Mutations in a minibinder against a DUF2493 domain-containing protein

The target, a DUF2493 domain-containing protein: MKYLAVVGSRGYIDSDFIFLVLDALFTEYMYEGIVSGGCKNSPDEIAAIYANLNNIPLLEIKPNWKQYGKSAGFKRNVEIWDNAHSGVAFWDGVSKGTKHSFYIAKSQNKDIIIFKGKELYE

The starting binder, 86 residues long: MVTQEEIEKAIDKMYEIQDNAEEELENGEDAKANIILFFKYLSKAMNLLDQYKAENTDHSPARMYFSLIKVLSLRQRDILGAYKRQ

Predicted structure:
Amino acid sequence: MKYLAVVGSRGYIDSDFIFLVLDALFTEYMYEGIVSGGCKNSPDEIAAIYANLNNIPLLEIKPNWKQYGKSAGFKRNVEIWDNAHSGVAFWDGVSKGTKHSFYIAKSQNKDIIIFKGKELYE
Amino acid sequence: MVTQEEIEKAIDKMYEIQDNAEEELENGEDAKANIILFFKYLSKAMNLLDQYKAENTDHSPARMYFSLIKVLSLRQRDILGAYKRQ
Repeated sequence: MKYLAVVGSRGYIDSDFIFLVLDALFTEYMYEGIVSGGCKNSPDEIAAIYANLNNIPLLEIKPNWKQYGKSAGFKRNVEIWDNAHSGVAFWDGVSKGTKHSFYIAKSQNKDIIIFKGKELYE
Repeated sequence: MVTQEEIEKAIDKMYEIQDNAEEELENGEDAKANIILFFKYLSKAMNLLDQYKAENTDHSPARMYFSLIKVLSLRQRDILGAYKRQ
């Protein structure tokens, strides 16, 4: 069984909105937990709070900068989606890392819901 | 200026979309479009709510609307679960 991926832009910290979306998406019948990049000051941190409050298993996959240098972010994003059934992205509209992550999901034919700010993004 | 009626209209649309998705599931039809459409109106309702709070010092209506939106988010979880079981 796989995880619900939560990805998003550093500085995107609207916890009320993120919680509402996770309420709508997370069901233990589909997901064994939440997978994220483990970033502070981001949706990753809010998803960790959500998971703790709801006793949901959390898998955090952090980049290995020492081993992979500049490509660590890309490799970590691939690993997140390798562990995901589907996911959600909270994007500030400018972050390349977030955009790259949700394109990985699309390339793997995984369902993803994307918010640019609080607007559904096609 | 955002009015309470505008927020209520967005919330009413969320209800309608969920009713339509449930009807599609009951009839063996594809509910995917209405399941996704819910998130469009969740976004709209929350943007309106945030703007209302910025424009008004009394936030008690906003707390009521937030509670209704949360109920609908939890209903969406059930709808999504039923959709994936098909």

The site includes a helical stretch of the target bearing hydrophobic Phe17, Leu20, Ala24 and Leu25 and acidic Asp23, along with strand residues Ile113 and Phe115 and loop residues Met30, Asp111 and Lys118. The binder meets it with its second and third helices.

All structures and outcomes here are computed predictions, not experimental measurements. Each design is made from, and compared with, the best one so far, called the template. Mutations are always in the binder.

1. Tighter or looser predicted binding after S43D and S73H? Far looser. In the template, Ser43 and Ser73 hydrogen-bond to the target's backbone at Lys118 and Leu20, respectively. The new design cannot be placed reliably on the target. Larger side chains may not fit so near that backbone, though either mutation could be responsible.

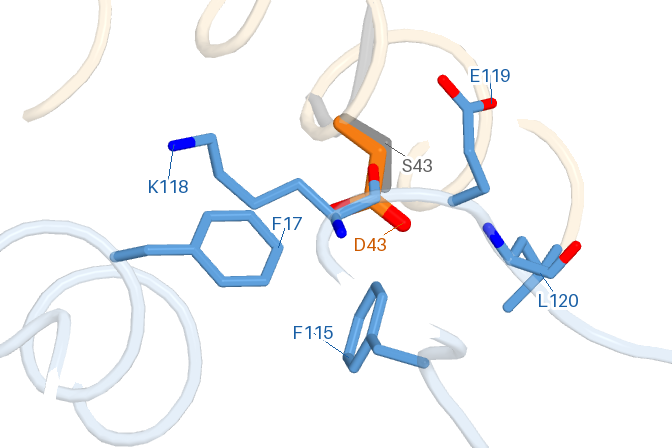
S43D laid onto the template's pose, with the old side chain gray, the new one orange, and target residues, including Phe17 and Lys118, blue. Each close-up shows one of several predicted models, with close polar atoms joined by dashes; the discussion ignores those that don't recur across predictions.

2. How is the M46I design predicted to fare against the template? About equally. Isoleucine on helix 2 touches the same target residues as methionine: Phe17, Leu20 and Lys118. Although neighboring Leu42 and Asn47 of the binder lose contacts, one hydrophobic side chain seems to stand in for the other. The template stays.

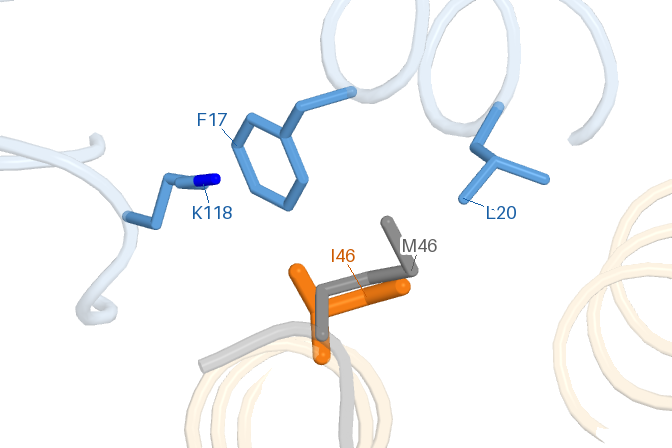
M46I beside target Phe17, Leu20 and Lys118.

3. Is predicted affinity lower or higher after I36A and L80K? Much lower. Ala36 on helix 2 no longer reaches target Ile113, while Lys80 on helix 3 keeps leucine's contact with target Leu25 but brings a charge to it. Binder Lys32, Phe39 and Leu42 also lose contacts. Both mutations plausibly weaken the hydrophobic fit.

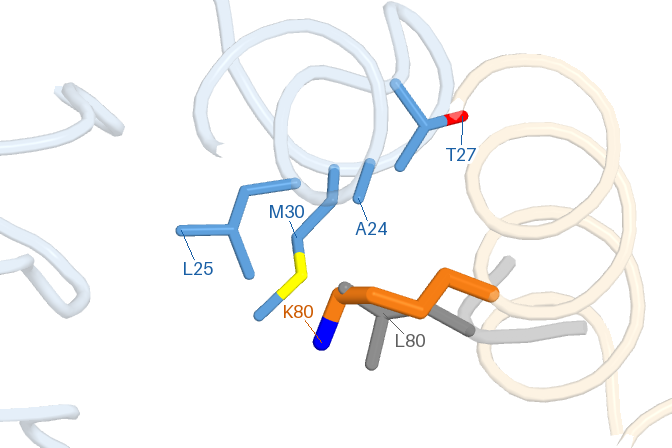
L80K near target Ala24, Leu25, Thr27 and Met30.

4. Tighter or looser modelled binding after K70Y and K84A? Neither, really. These helix 3 lysines give up salt bridges to target Asp23 and Asp111, respectively. Tyr70 still rests on target Leu20, and Ala84 touches target Tyr29 as well as Met30, which may offset the losses. Neither mutation is kept.

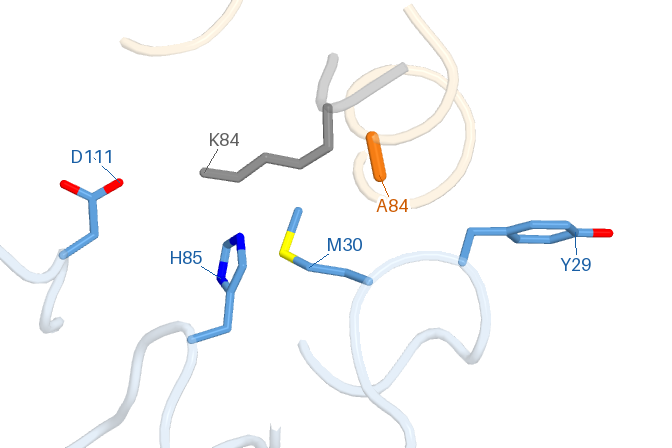
K84A with target Tyr29, Met30 and Asp111.

5. How does a design with I69R and L74N compare with the template? It is predicted to fare far worse. Ile69 and Leu74 on helix 3 originally lie against target Leu20 and Asp23, and no dependable binding arrangement remains. Placing charged arginine beside a leucine is a likely cost, but it is not tested alone.

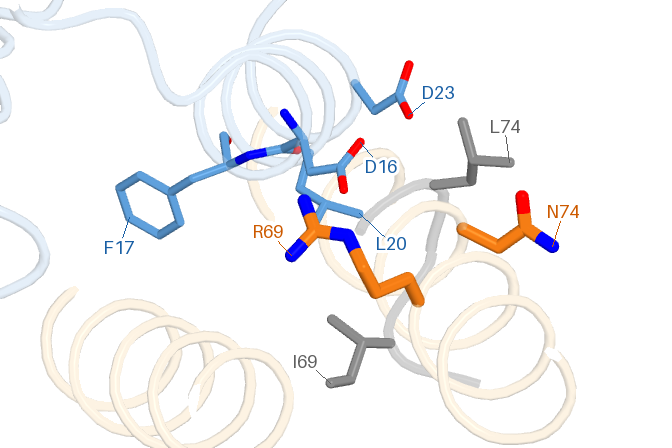
I69R and L74N laid onto the template's pose, near target Leu20 and Asp23.

6. Is computed affinity lower or higher after F38I and S73N? Much lower, and the binder's placement becomes uncertain. Phe38 on helix 2 only grazes target Ala24, whereas Ser73 on helix 3 bonds to the backbone of target Leu20. Crowding by asparagine is plausible, though losing Phe38 could also disturb the binder's fold.

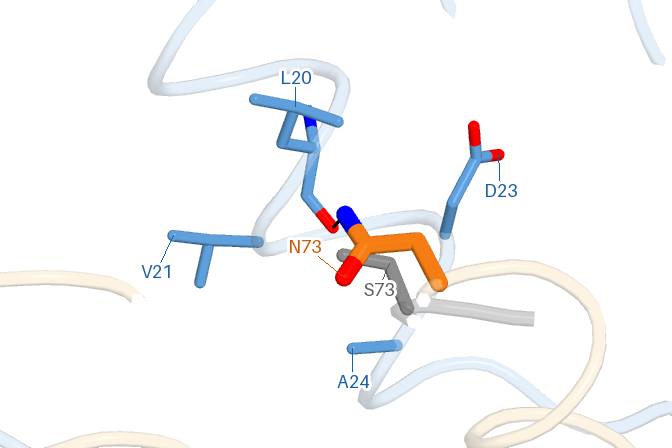
S73N among target Leu20, Val21, Asp23 and Ala24.

7. Should we expect tighter or looser binding after F66N and L74N? Far looser. In the template, helix 3 covers target Asp16 and Leu20 with Phe66, and target Asp23 with Leu74. No convincing complex emerges with the asparagines, probably because these polar side chains offer too little hydrophobic surface.

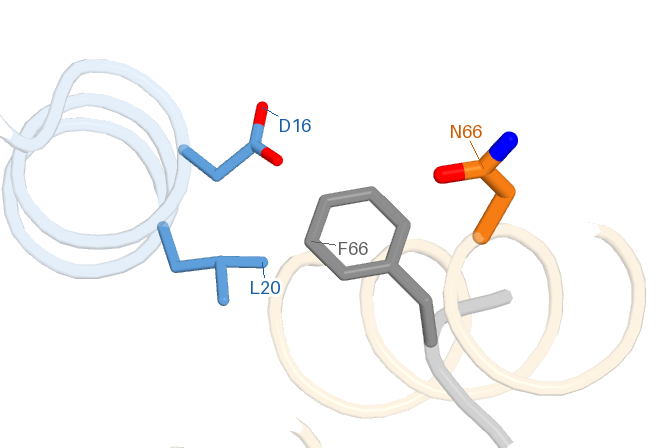
F66N laid onto the template's pose, beside target Asp16 and Leu20.

8. How does the V71A design fare in the prediction? Better, and it becomes the template. Neither valine nor alanine at this helix 3 position holds a steady contact with the target, so contacts do not explain the gain. Alanine's greater preference for helices may contribute.

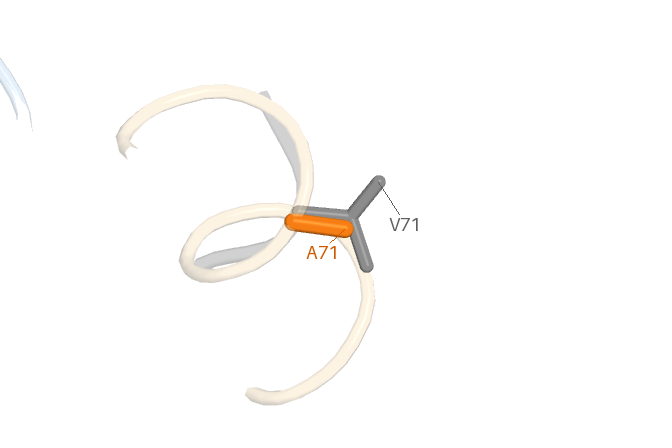
V71A, with no target residue close enough to draw.

9. Is predicted affinity lower or higher after K32F? Essentially the same, so the template stands. Lys32 on helix 2 forms a salt bridge with target Asp111, which phenylalanine merely brushes. That charge pair appears to contribute little.

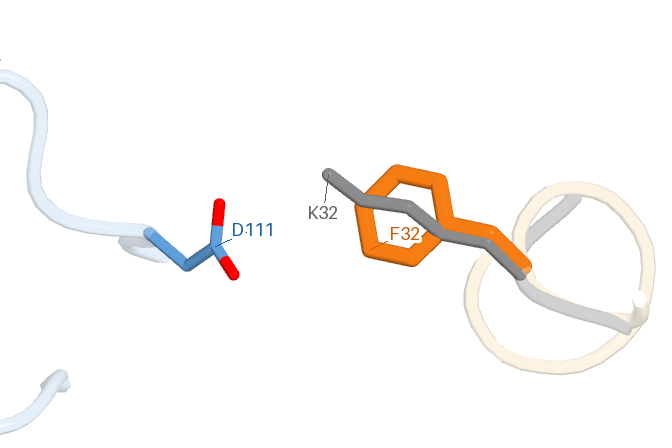
K32F beside target Asp111.

10. Tighter or looser predicted binding after K32R and R85V? Neither, really. Arg32 preserves the positive charge and the salt bridge to target Asp111. At the end of helix 3, Val85 settles against target Tyr29, which arginine only skims, without evident benefit. The template is unchanged.

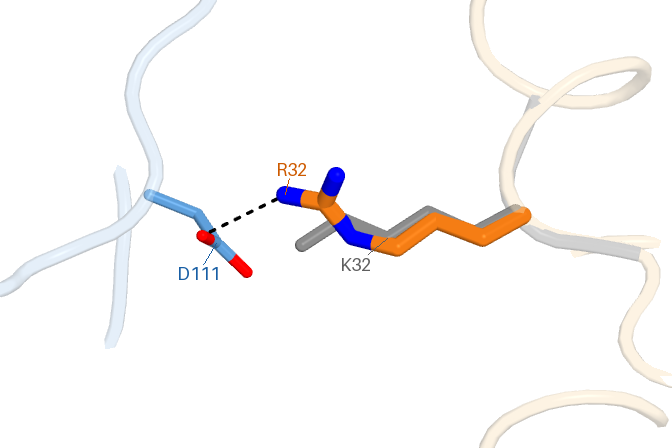
K32R beside target Asp111.

11. How is the design with L68Q and K84E expected to fare? Better, and both mutations carry forward. Position 68 on helix 3 has no lasting target contact before or after. Glu84 touches target Met30, as does Lys84, which in this template already lacks its salt bridge. Binder Arg85 gains contact with target Tyr29, while binder Ser43 loses its hydrogen bond. These shifts do not clearly explain the improvement.

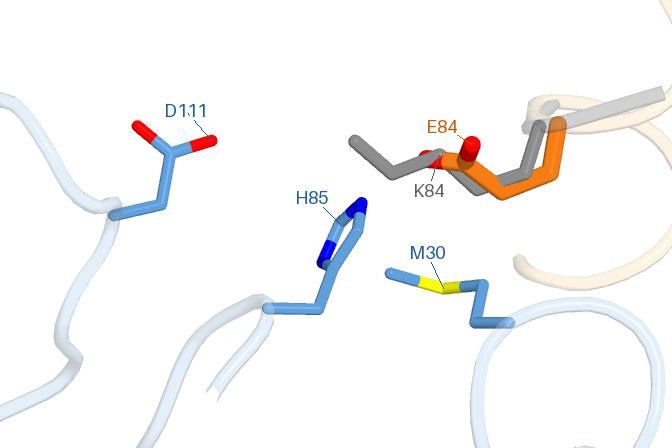
K84E near target Met30, His85 and Asp111.

12. Is modelled affinity lower or higher after K70S and S73W? Much lower, with no trustworthy bound position. The template's Lys70 pairs with target Asp23, and its Ser73 nestles against target Leu20 and Ala24. Tryptophan is probably too bulky there, and removing the lysine may add to the cost.

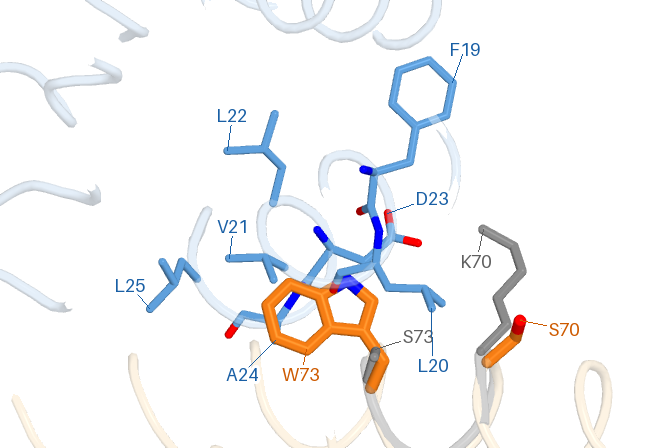
S73W and K70S laid onto the template's pose, near target Leu20, Asp23 and Ala24.

13. Tighter or looser computed binding after S43L and Q76F? Far looser. Leu43 presses on target Phe17, Lys118 and Glu119, which serine only brushes, while Phe76 on helix 3 loses most of glutamine's contact with target Ala24. Binder Ile36 and Leu80 lose touch with target Ile113 and Leu25, suggesting that added bulk disturbs the wider fit.

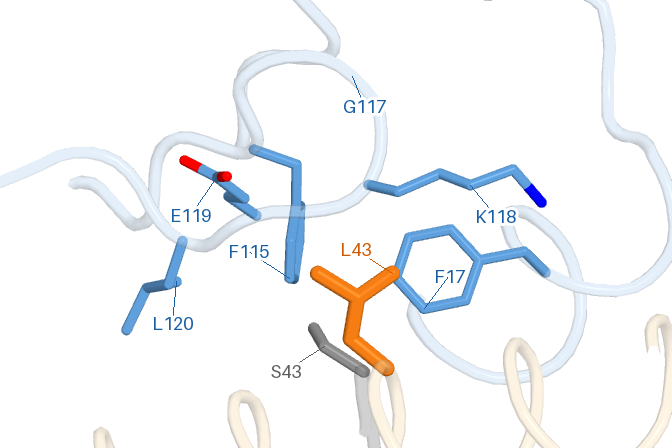
S43L among target Phe17, Phe115, Lys118 and Glu119.

14. How is K70Y alone predicted to fare? Worse. Tyrosine keeps lysine's contact with target Leu20 but cannot form its salt bridge to target Asp23, so the charge appears useful. In design 4, the accompanying K84A or the different template may mask this cost.

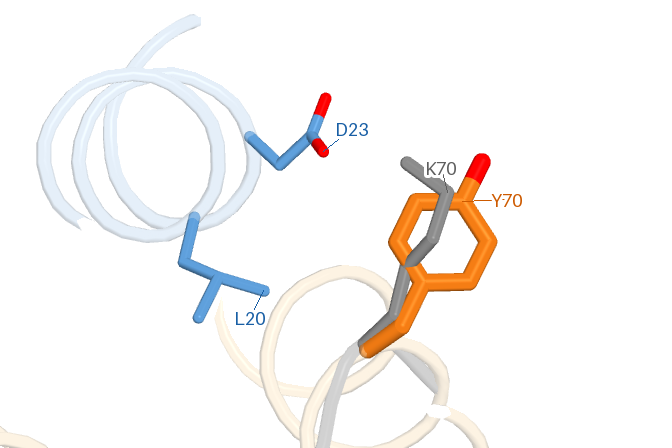
K70Y beside target Leu20 and Asp23.

15. Is expected affinity lower or higher after S73T and L80R? Lower. Thr73 still touches target Leu20 and Ala24 but loses serine's hydrogen bond. Arg80 retains leucine's contacts with target Leu25 and Met30, leaves Thr27, and adds hydrogen bonds to the target's Tyr31 and Leu25 backbone. The new bonds apparently fail to repay the losses, which extend to binder Ile36, Leu42 and Asn47.

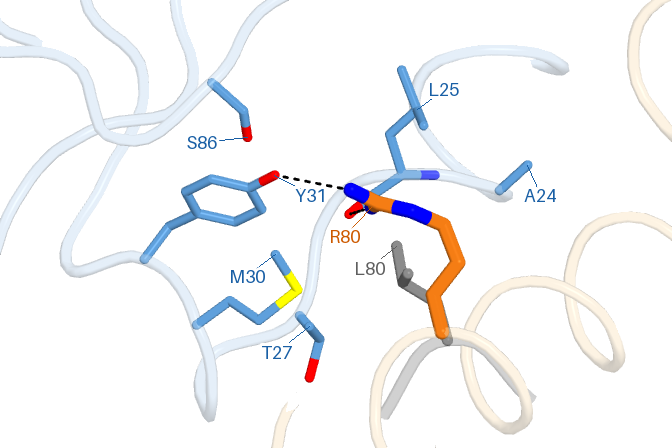
L80R near target Leu25, Thr27, Met30 and Tyr31.

16. Tighter or looser predicted binding after K40I and Q76W? Far looser. Ile40 on helix 2 meets target Leu120 more fully than lysine does, and Trp76 keeps glutamine's contact with target Ala24, but binder Lys32 and Ile36 lose their links to target Asp111 and Ile113. As in design 13, an aromatic ring at position 76 may fit poorly, though neither design isolates it.

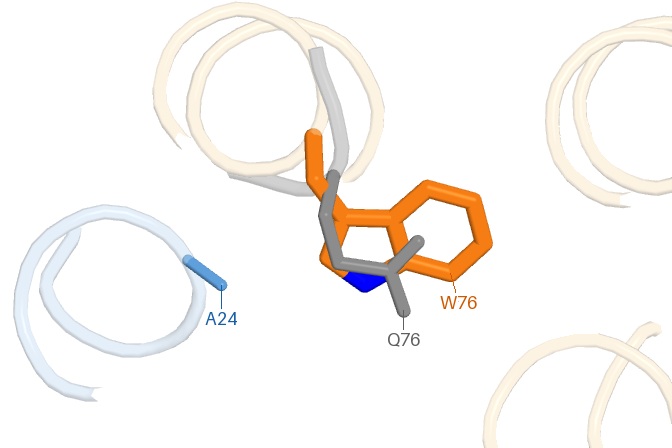
Q76W beside target Ala24.

17. How does the design with S73F and R77F fare in the prediction? Far worse, and the binder shifts on the target. Arg77 on helix 3 originally forms a salt bridge with target Asp23 and hydrogen-bonds to the target's Tyr50 and its backbone at Asp23 and Phe26. Phe73 now reaches target Phe17 and Val21, and Phe77 target Leu25 and Ile113. These hydrophobic contacts seem a poor exchange for the polar bonds of serine and arginine.

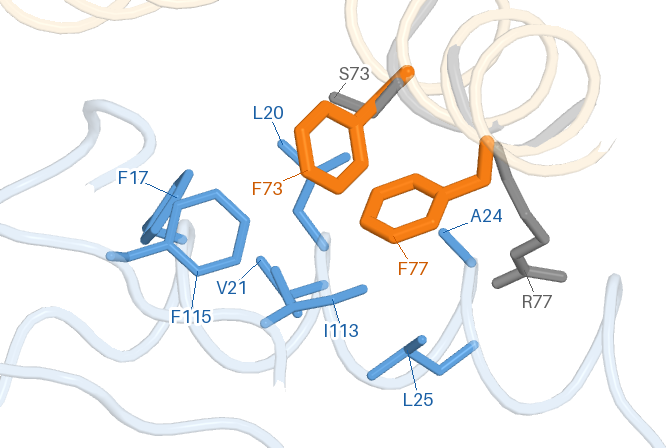
R77F and S73F, with the old binder laid onto the new pose, near target Phe17, Leu20, Ala24 and Ile113.

18. Is predicted affinity lower or higher after S43G and E84A? Higher, making this the template. Gly43, like serine, only skims the target, while binder Met46 gains contact with target Lys118. Ala84 adds target Tyr29 to its Met30 contact. Smaller side chains may allow a closer local fit, although binder Ile36 and Asn47 lose interactions and neither mutation can be credited alone.

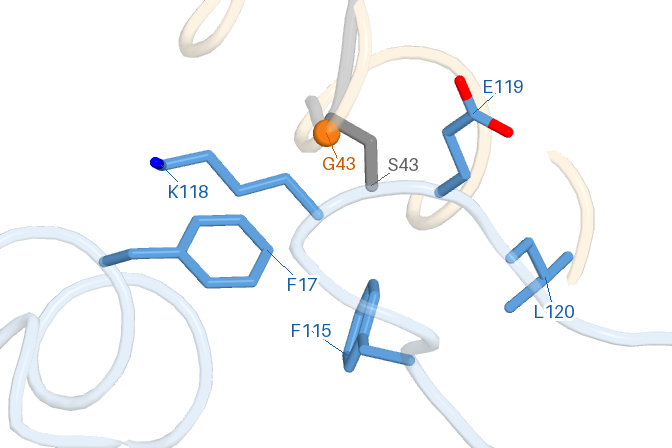
S43G near target Phe17, Phe115 and Lys118.

19. Tighter or looser modelled binding after L74I and R85L? Neither, really, so the template stays. Leu85 keeps arginine's contact with target Tyr29, while Ile74 touches target Asp23 more lightly than leucine does. Binder Arg77 loses its salt bridge and its hydrogen bonds to target Asp23 and Phe26; the contacts do not explain why this is tolerated.

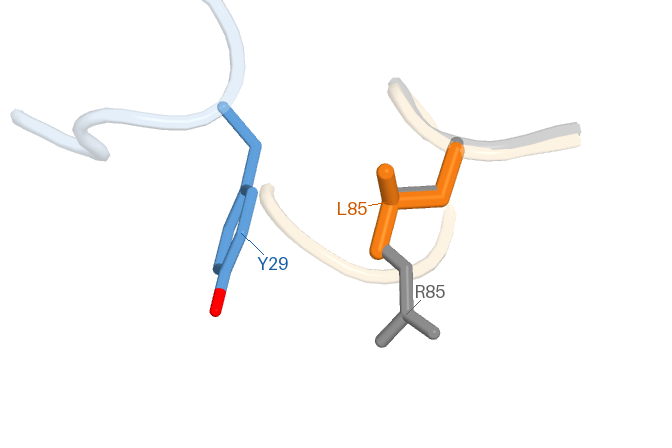
R85L beside target Tyr29.

The best overall is design 18, which carries S43G, L68Q, V71A and K84A relative to the start and is predicted to bind far better, with a confidently modelled interface. Its sequence is: MVTQEEIEKAIDKMYEIQDNAEEELENGEDAKANIILFFKYLGKAMNLLDQYKAENTDHSPARMYFSQIKALSLRQRDILGAYARQ

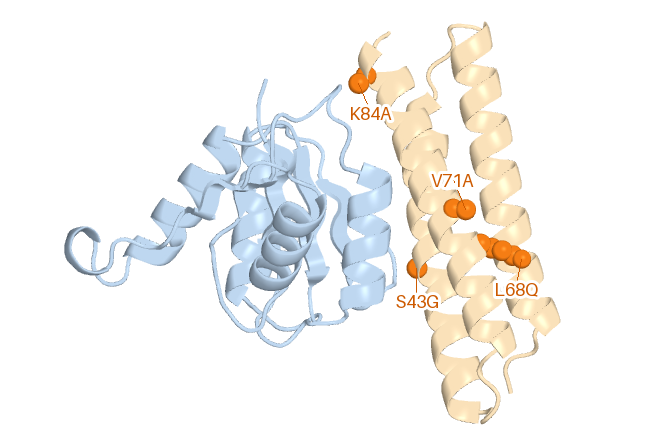
The final complex, with the target pale blue, the binder pale orange, and side chains that differ from the start as orange spheres.

The predictions favor a binder that covers the target's Phe17, Leu20, Ala24 and Leu25 with hydrophobic side chains: Phe39, Leu42 and Met46 (or isoleucine) on helix 2, and Phe66, Ile69 and Leu80 on helix 3. They also favor positive Lys70 and Arg77 facing target Asp23, although Arg77's salt bridge is not always needed. Small Ser73 bonds to the target's backbone, and every design replacing it fares worse, though always alongside another mutation.

The favored binder also has small residues at 43, 71 and 84 and glutamine at 68, while positions 32 and 85 tolerate variety. On the evidence of paired mutations, the predictions discourage bulk at binder positions 43, 73 and 76, and polar or charged side chains at 66, 69 and 80.